# Shaping a minibinder for a Clostridium phage tail protein

The target is a phi13 family phage major tail protein from Clostridium, or possibly one domain of it.

Target sequence: MSRELGVRKLTAFKKQSGGTYGTAIPLKNCVSLNTTNNYKEIEYYSDCTTEHSSANLQNVDVEIEMSSAMGLKLLAELTGQEYANGKMATIVGGTVPQIALAYEILLDDNTTRRRVLYSLNLRKEEQSNETESEGEVWTFTGKSLPVEINGKQYVDLWMSESEIEAIEDEAEKSSAKAEYESFFETVVLPI

Starting minibinder: MRRLDELELEAITRYRFDPDSDLFRASIQFSAQVGDETFELDGESPDEFQAFAREVIAILEAEEQ

In silico complex, binder last:
């Protein structure tokens, strides 16, 4: 059983009007990431009534704390504000972008896992007139909801180095490695 | 409506950057709630969540007997 040590390579991808994802947006100034996986119980009925215990992921609540050193351009990209000529302008009635959020998890066996959350909208939490707490930190929250891909509803996708290395078919392993290597360049989709 | 239909199950993972180690530190907590009852467990791995959920469900089913 591998323990999660931490996370890195937090990356956002904006969902475009055609349903595809755009260019990777590295979230370098991340201070913290909190995820709450929300599950519903599903009932199984096998040869006995004791198989009720599976929980199925429904959505993920996300909270990200970013250093304010991230800057206004990145803030505008994540929240759907205009940015030009060093200015960020707040749009009244604008649409918050839907994004895919990808990150890498470091495990205590020196391997990694990677997750992408497919449909998340982030809003910046309001700041008080105080700015002294953990330095200049901006907090973003959102909920990752299911997205339809190839007729199925997906909240997320996982890939793991150990699972990829265990693939027996060499062509399949090579393809999975290529997707893993590009995980933070394009959004990996389920088959 | 069964009590299980009101069951809320969560796995909460917190990653916080630790500048002393130059890595994020992880903590995992499992939570189940139905009405006023709350069950919580600190986890080492997300893989432990299904066992936690099964245990809570078994308790709630026994209470309905």
């Amino acid at each position: 059983m591998s323990r999660e040590l931490g996370v890195r390579k937090l990356t956002a991808f904006k969902k475009q009007s055609g349903g595809t994802y755009g260019t990777a947006i590295p979230l370098k100034n991340c201070v913290s990431l909190n995820t709450t996986n929300n599950y519903k119980e599903i009932e199984y009925y096998s040869d006995c009534t004791t198989e009720h215990s599976s929980a199925n992921l429904q959505n993920v609540d996300v909270e990200i704390e970013m250093s304010s050193a991230m800057g206004l351009k990145l803030l505008a990209e994540l929240t759907g504000q205009e940015y030009a000529n060093g200015k960020m302008a707040t749009i009244v009635g604008g649409t918050v972008p839907q994004i895919a959020l990808a990150y890498e998890i470091l495990l205590d066996d020196n391997t990694t896992r990677r997750r992408v959350l497919y449909s998340l909208n982030l809003r910046k939490e309001e700041q008080s007139n105080e700015t002294e707490s953990e330095g200049e930190v901006w907090t973003f929250t959102g909920k990752s909801l299911p997205v339809e891909i190839n007729g199925k509803q997906y909240v997320d996708l996982w890939m793991s180095e150990s699972e990829i290395e265990a693939i027996e078919d060499e062509a399949e392993k090579s393809s999975a490695k290529a997707e893993y290597e590009s995980f933070f360049e394009t959004v990996v989709l389920p088959i | 409506m069964r009590r299980l239909d009101e069951l809320e199950l969560e796995a909460i993972t917190r990653y916080r950057f630790d500048p002393d180690s130059d890595l994020f530190r992880a903590s995992i907590q499992f939570s189940a709630q139905v009405g006023d009852e709350t069950f919580e467990l600190d986890g080492e791995s997300p893989d432990e969540f299904q066992a936690f959920a099964r245990e809570v469900i078994a308790i709630l089913e026994a209470e309905e007997q």

Every structure here is computed, and every effect reflects a prediction about the interface rather than a measurement.

## The binder's first strand and its neighbours

We begin with Y15->K + A26->L. Binder Y15 hydrogen-bonds to target E4, rests on G6, V7 and L33, and pairs with L33's backbone, while binder A26 touches target E4. Is the variant a predicted improvement or a regression?

A large regression, so the starting design remains the template, the best design so far. No reliable bound arrangement emerges. Lysine may sit poorly against nonpolar residues, but either mutation could be responsible.

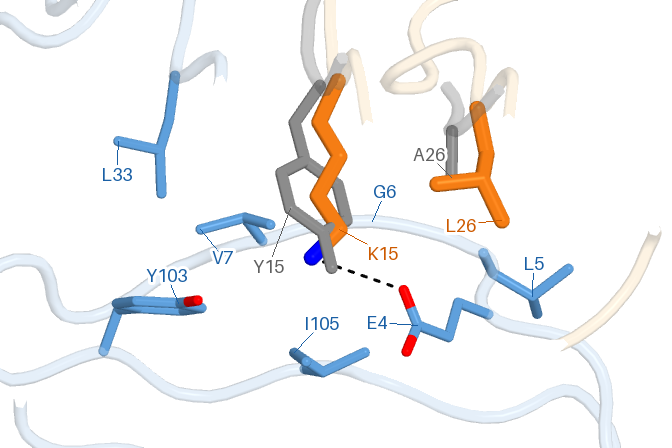
Y15->K + A26->L near target E4, G6, V7 and L33, with old side chains gray, new ones orange and target residues blue. Dashes in these pictures mark polar contacts in a single prediction; the text goes by what most predictions agree on, which may be fewer bonds.

Binder R14 lies against target N34. With R14->I, would the modelled binder hold on more firmly?

No, far less firmly, and its placement becomes uncertain. This mutation stands alone, so we can infer that a long, charged side chain suits this polar spot better than a branched hydrocarbon.

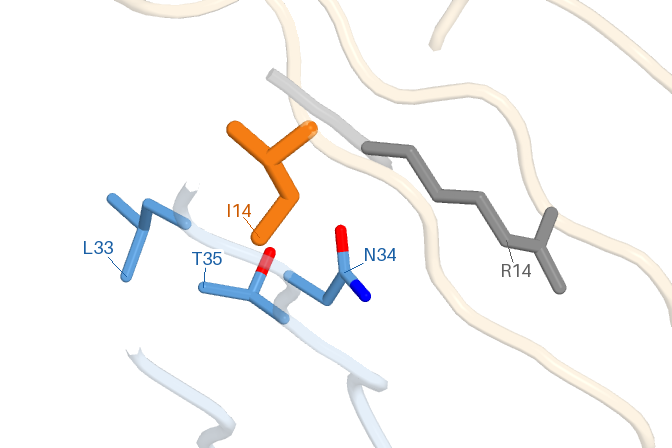
R14->I, overlaid on the template's pose, beside target L33, N34 and T35.

Binder L9 meets target Y39 through both backbone bonding and packing, and binder R16 touches target S32. Is L9->W + R16->H likely to reinforce the interaction?

No, it is predicted to undermine it. Both positions keep their partners, and tryptophan also reaches target I42. Elsewhere, however, binder R2 loses its salt bridge to target E43, and binder Q50 leaves target A55. Perhaps accommodating the large ring shifts the binder.

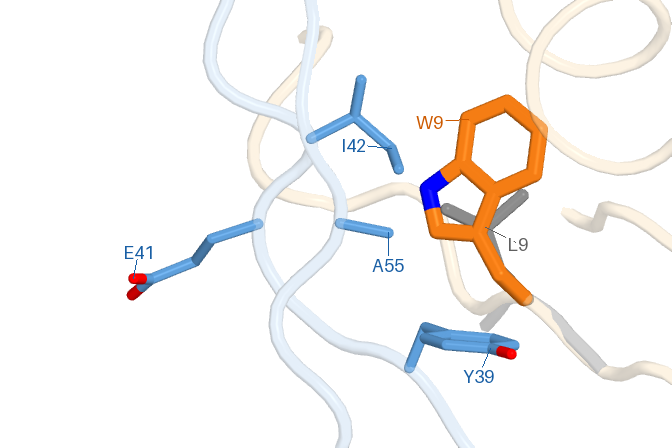
L9->W among target Y39, E41, I42 and A55.

Binder A11 pairs with the backbone of target N37, while F49, on the binder's helix, presses against target Y39 and A55. Does A11->W + F49->S undermine what the template does well?

Yes, predicted binding weakens, with no dependable docking. Crowding at position 11 and loss of the aromatic ring at 49 are both plausible causes.

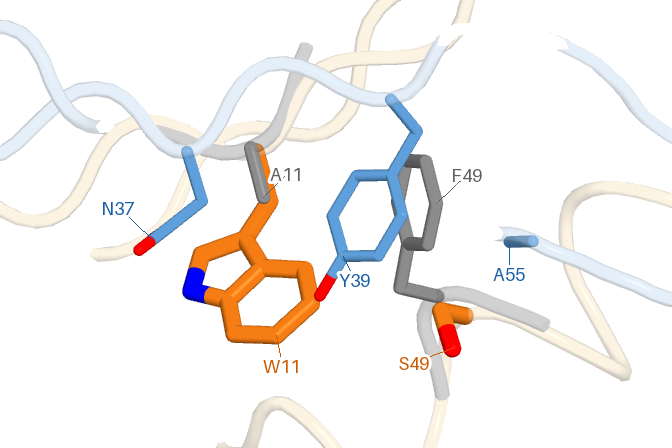
A11->W + F49->S beside target N37, Y39 and A55.

Binder A11 and T13 make backbone hydrogen bonds to target N37 and T35, respectively. Is computed binding enhanced by A11->M + T13->Y?

No, it is diminished, and the new contacts cannot be trusted. Backbone bonds need the strands to lie close together, which bulkier side chains might hinder.

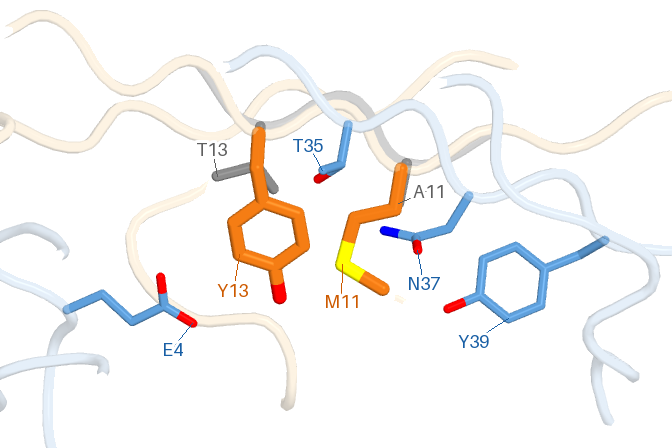
A11->M + T13->Y near target T35, N37 and Y39.

Recall that binder R14 touches target N34, and binder F49 touches target Y39 and A55. Is R14->A + F49->N expected to raise or reduce affinity?

It is expected to reduce it sharply, leaving no convincing complex. Replacing arginine was already costly alone, so we cannot say how much harm comes from losing phenylalanine.

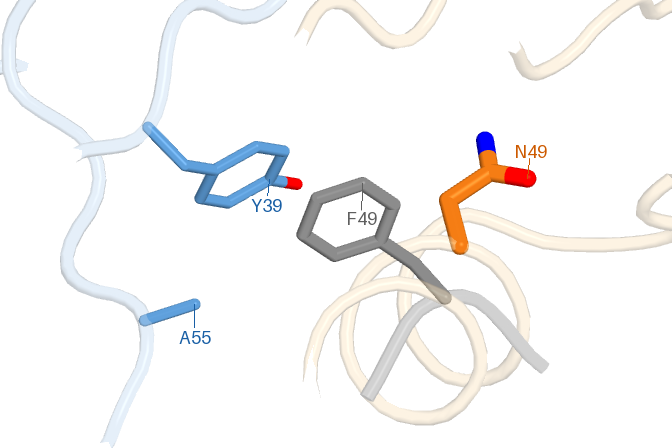
F49->N facing target Y39 and A55.

## The target's N-terminal segment and the adjoining sheet

Binder I28 only grazes target E4, and binder E44 forms a salt bridge with target R3. Does I28->M + E44->L move predicted binding forward or backward?

Far backward, and the binder finds no clear seat. It is tempting to blame the salt bridge, since leucine has no charge, but this step cannot separate that from the new side chains fitting badly.

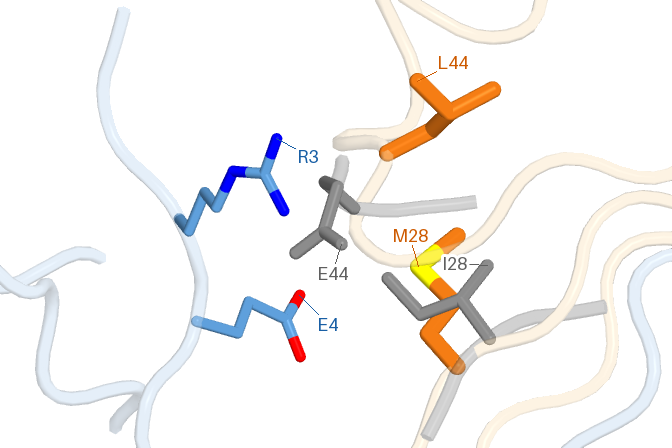
I28->M + E44->L near target R3 and E4.

Now take R14->L + F49->Y + Q50->H + I57->Y. On the target, N34 meets binder R14, Y39 meets binder F49, A55 meets binder F49 and Q50, and E41 and S53 meet binder I57. Would the modelled grip tighten?

No, it loosens greatly, and no trustworthy contacts remain to inspect. Another hydrocarbon at position 14 is a reasonable suspect, though the helix mutations may contribute.

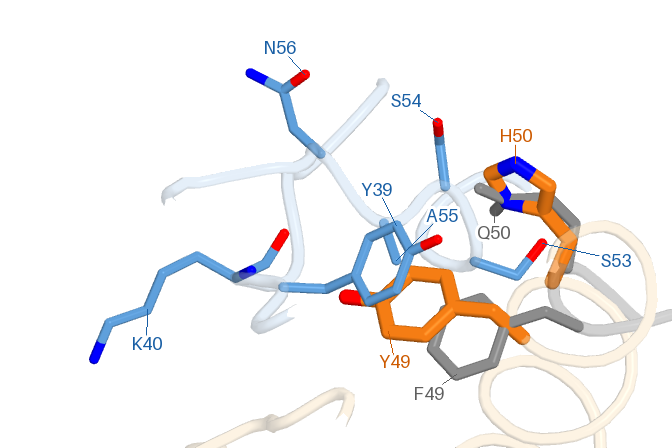
F49->Y + Q50->H, overlaid on the template's pose, near target Y39, S53 and A55.

Return to binder A26, against target E4, and binder E44, bridged to target R3. Is A26->Y + E44->V likely to strengthen the interaction?

No, predicted binding stays about the same, and the template is kept. Tyrosine still touches target E4, while valine has no lasting partner. Binder D5 gains a backbone hydrogen bond to target K40, and binder P46 leaves target E4. The salt bridge therefore seems dispensable, at least in this combination.

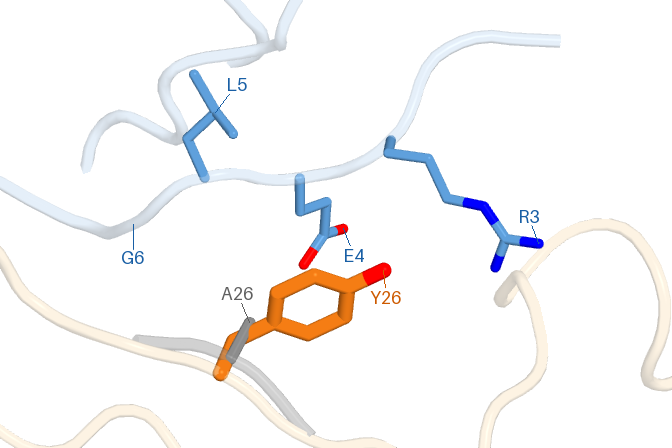
A26->Y alongside target R3, E4, L5 and G6.

Binder Y15 offers a hydrogen bond to target E4 and a ring to G6, V7 and L33. Does Y15->L undercut the template?

Yes, computed binding falls, and the binder's position is unresolved. Leucine has neither the hydroxyl nor the flat shape, and may fit poorly while the surrounding residues stay unchanged.

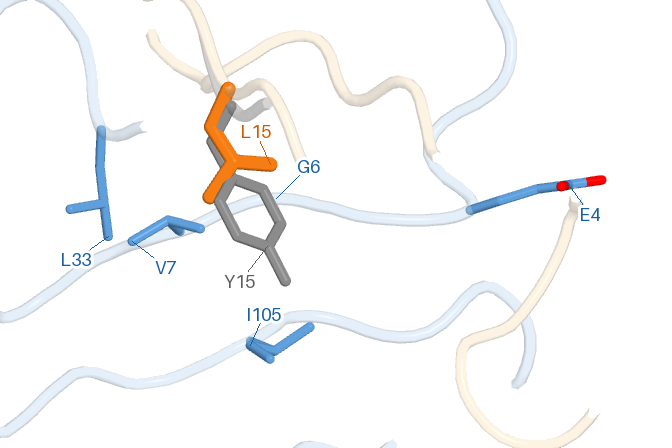
Y15->L near target E4, G6, V7 and L33.

Consider R16->Q + E44->Q + R54->P + E61->I. Binder R16 touches target S32 and binder E44 bridges to target R3. In the binder's helix, R54 just brushes target S53, and E61 has no regular partner. Is predicted binding enhanced?

No, it is diminished, and no reliable contacts tell us why. Proline tends to disrupt helices, making position 54 one possible culprit.

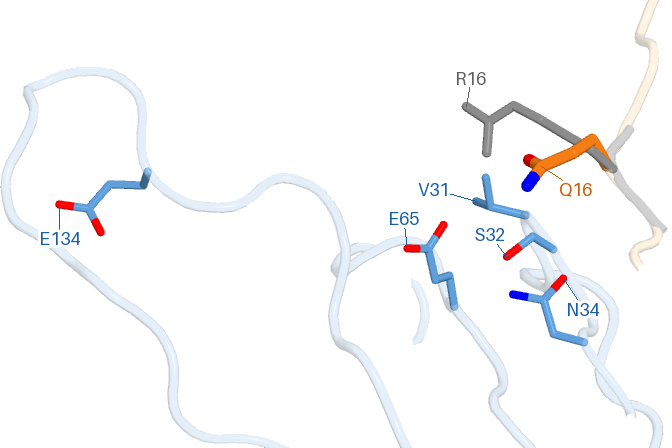
R16->Q near target S32, N34 and E65.

Binder F24 covers target G6, V7 and C30, while binder F49 covers target Y39 and A55. Should we expect F24->L + F49->A to increase or decrease affinity?

A decrease is predicted, without a settled binding mode. Alanine gives up much more nonpolar surface than leucine, which points toward position 49 without proving it.

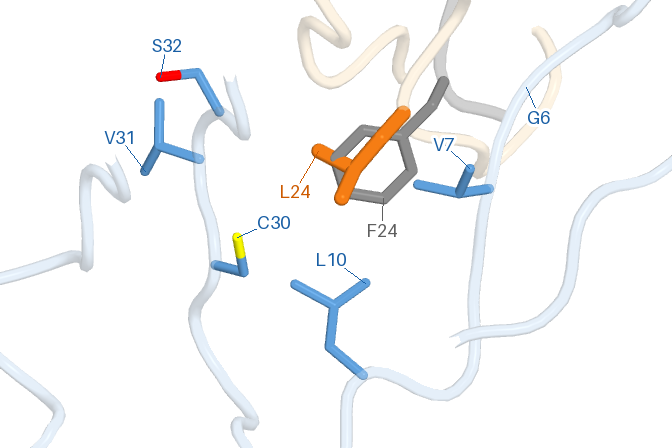
F24->L beside target G6, V7, C30 and V31.

Binder A11 pairs with target N37, and binder F17 both pairs with and leans on target V31. Is A11->L + F17->V a predicted gain or loss?

A large loss, with the docking left in doubt. Leucine may be too bulky or valine too small, and the step does not distinguish them.

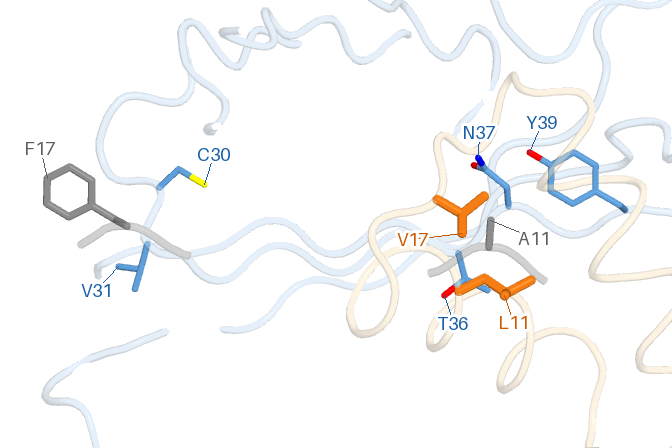
A11->L + F17->V, overlaid on the template's pose, near target V31, N37 and Y39.

## Along the binder's helix

Binder A53 scarcely reaches target A55, and binder E61 makes no consistent contact. Is A53->L + E61->Q likely to reinforce the interaction?

Yes, predicted binding is far stronger, and this variant becomes the template. Leucine settles against target I42, S53 and S54, and glutamine against Y44. Binder L7 now touches target I42, and binder E8 forms a salt bridge with target K40, although binder R2 and Q50 release target E43 and A55. The helix probably fills space it previously left empty, but neither mutation can claim sole credit.

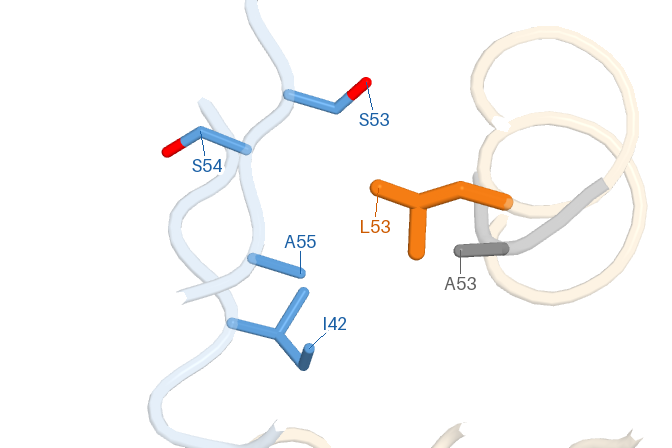
A53->L among target I42, S53, S54 and A55.

Binder P46, at the start of the helix, rests on target E4. Does P46->T undermine the new template?

No, it builds on it, improving predicted binding, and is carried forward. Threonine hydrogen-bonds to target E4 through both backbone and side chain, and also to target R113. The likely reason is that it supplies a backbone NH and a hydroxyl, both absent from proline. Nearby, binder I28 gains packing against target E4 as binder Y15 loses it.

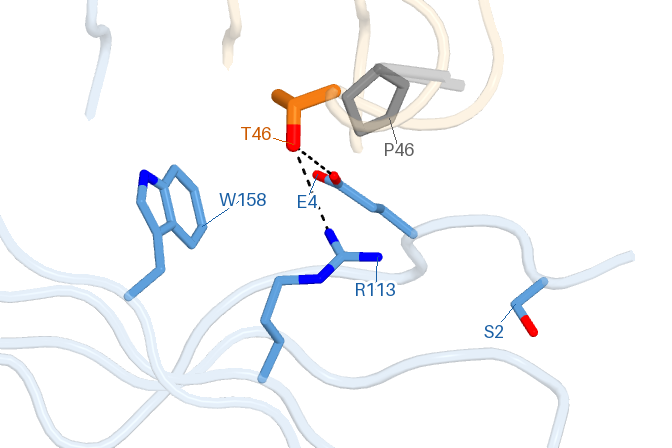
P46->T near target S2, E4 and R113.

In this template, binder A11 pairs with and touches target N37, and binder E44 touches target R3 and pairs with E4. Binder D47 bridges to target R113, and binder Q50 hydrogen-bonds to target S53. Does A11->K + E44->D + D47->A + Q50->M enhance computed binding?

No, it diminishes it greatly, and the template stands. Lysine keeps only the backbone bond, aspartate bridges to target R3 but drops the E4 pairing, and alanine and methionine find no stable partners. Packing on target K40 and I42 also thins. Together, these losses probably outweigh the new salt bridge.

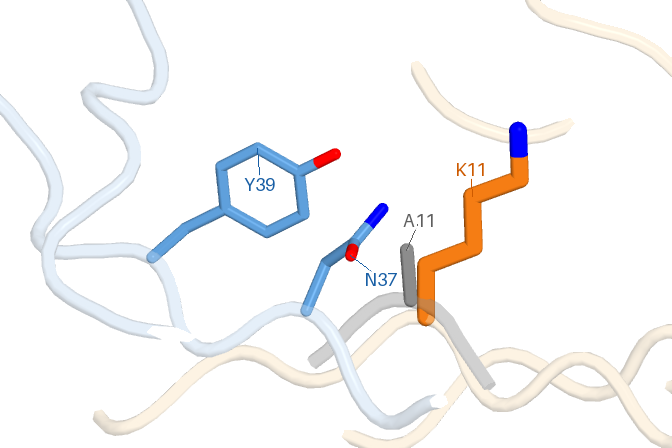
A11->K beside target N37 and Y39.

## Where the binder's strands meet the target's

Next comes A11->V + R14->K + Y15->A + F24->L. Binder A11 and R14 touch target N37 and N34, binder Y15 contacts target E4, G6, V7 and L33, and binder F24 now lies on target G6 and L106. Is affinity expected to rise or fall?

It is expected to rise, and all four mutations enter the template. Valine touches target N37 and Y39, and lysine stays on N34. Alanine retains target V7 and the L33 pairing, adding a backbone bond to N34. Leucine pairs with target V7's backbone and nestles against V7, C30, V31 and S32. Binder L23 gains target L5, G6 and R8, although binder T46 loses its bond to target R113.

Why might this work when Y15->L did not? Shrinking positions 15 and 24 together may let the second strand approach the target's backbone. That remains an inference, since other residues and the template also differ.

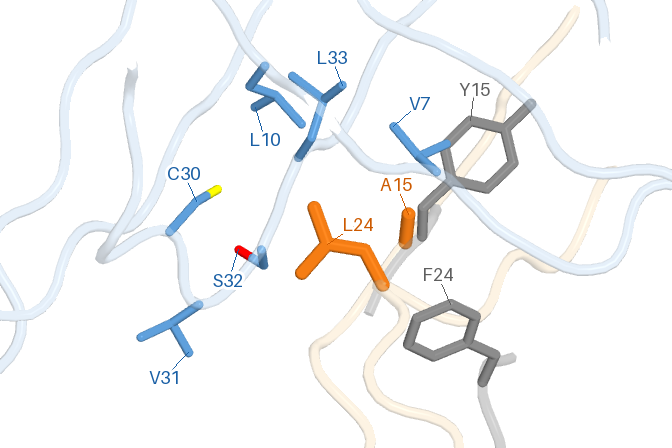
Y15->A + F24->L, with the old binder overlaid on the new pose, near target V7, C30, V31 and L33.

Binder A26 now pairs with the backbone of target L5, and binder Q50 only skims target S53 and S54. Is A26->P + Q50->P a predicted improvement or a regression?

Neither: it performs on par, and the template is retained. Binder P26 loses the backbone bond but leans on target E4 and L5, while binder P50 makes no lasting contact. Binder L23 and L24 shed some packing. The contacts do not fully explain why prolines in a strand and a helix cost so little.

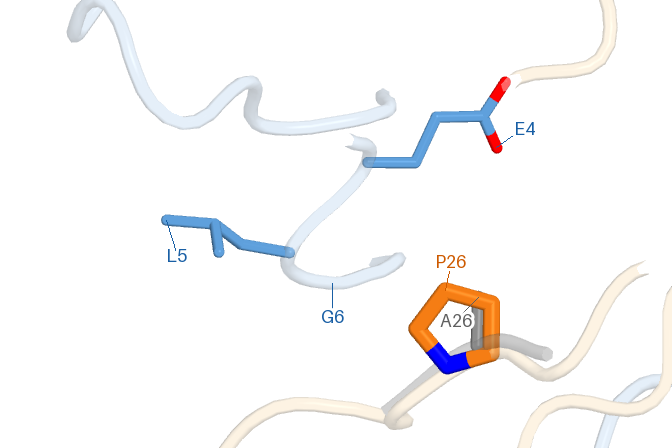
A26->P beside target E4, L5 and G6.

## The interface as a whole

The best design carries A11->V + R14->K + Y15->A + F24->L + P46->T + A53->L + E61->Q. It is predicted to bind far better than the start, with a confidently modelled interface.

Final sequence: MRRLDELELEVITKARFDPDSDLLRASIQFSAQVGDETFELDGESTDEFQAFLREVIAILQAEEQ

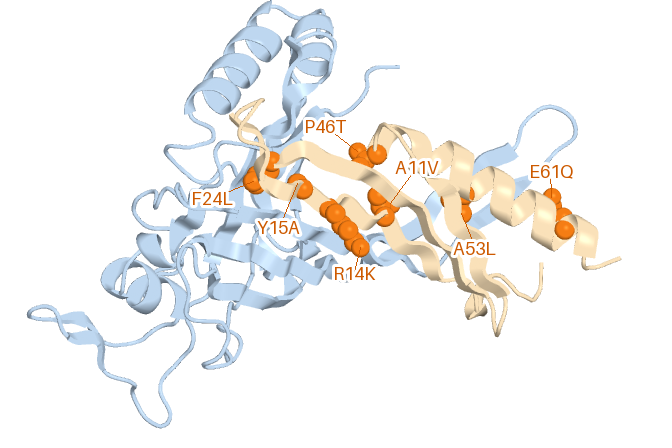
The final complex, with the target pale blue, the binder pale orange and side chains that differ from the start as orange spheres.

So what does this target want? The predictions favor backbone pairing, with the binder's first strand running along target V31 to Y39 and its second strand meeting target L5 and V7. On the binder, they favor a long, positive side chain at 14, a compact one at 11, and alanine at 15 when accompanied by leucine at 24.

Along the helix, they favor a hydrogen-bond donor at 46 for target E4, the only gain traced to a single mutation. Combined mutations also support aspartate at 47 for target R113, phenylalanine at 49 for target Y39 and A55, leucine at 53 for target S53 and S54, and glutamine at 61 for target Y44.

The predictions argue against a hydrocarbon at binder position 14, or leucine introduced alone at 15. Less directly, they discourage long or bulky residues at 11 and replacement of binder F49, changes that appeared only in combinations predicted to bind less well.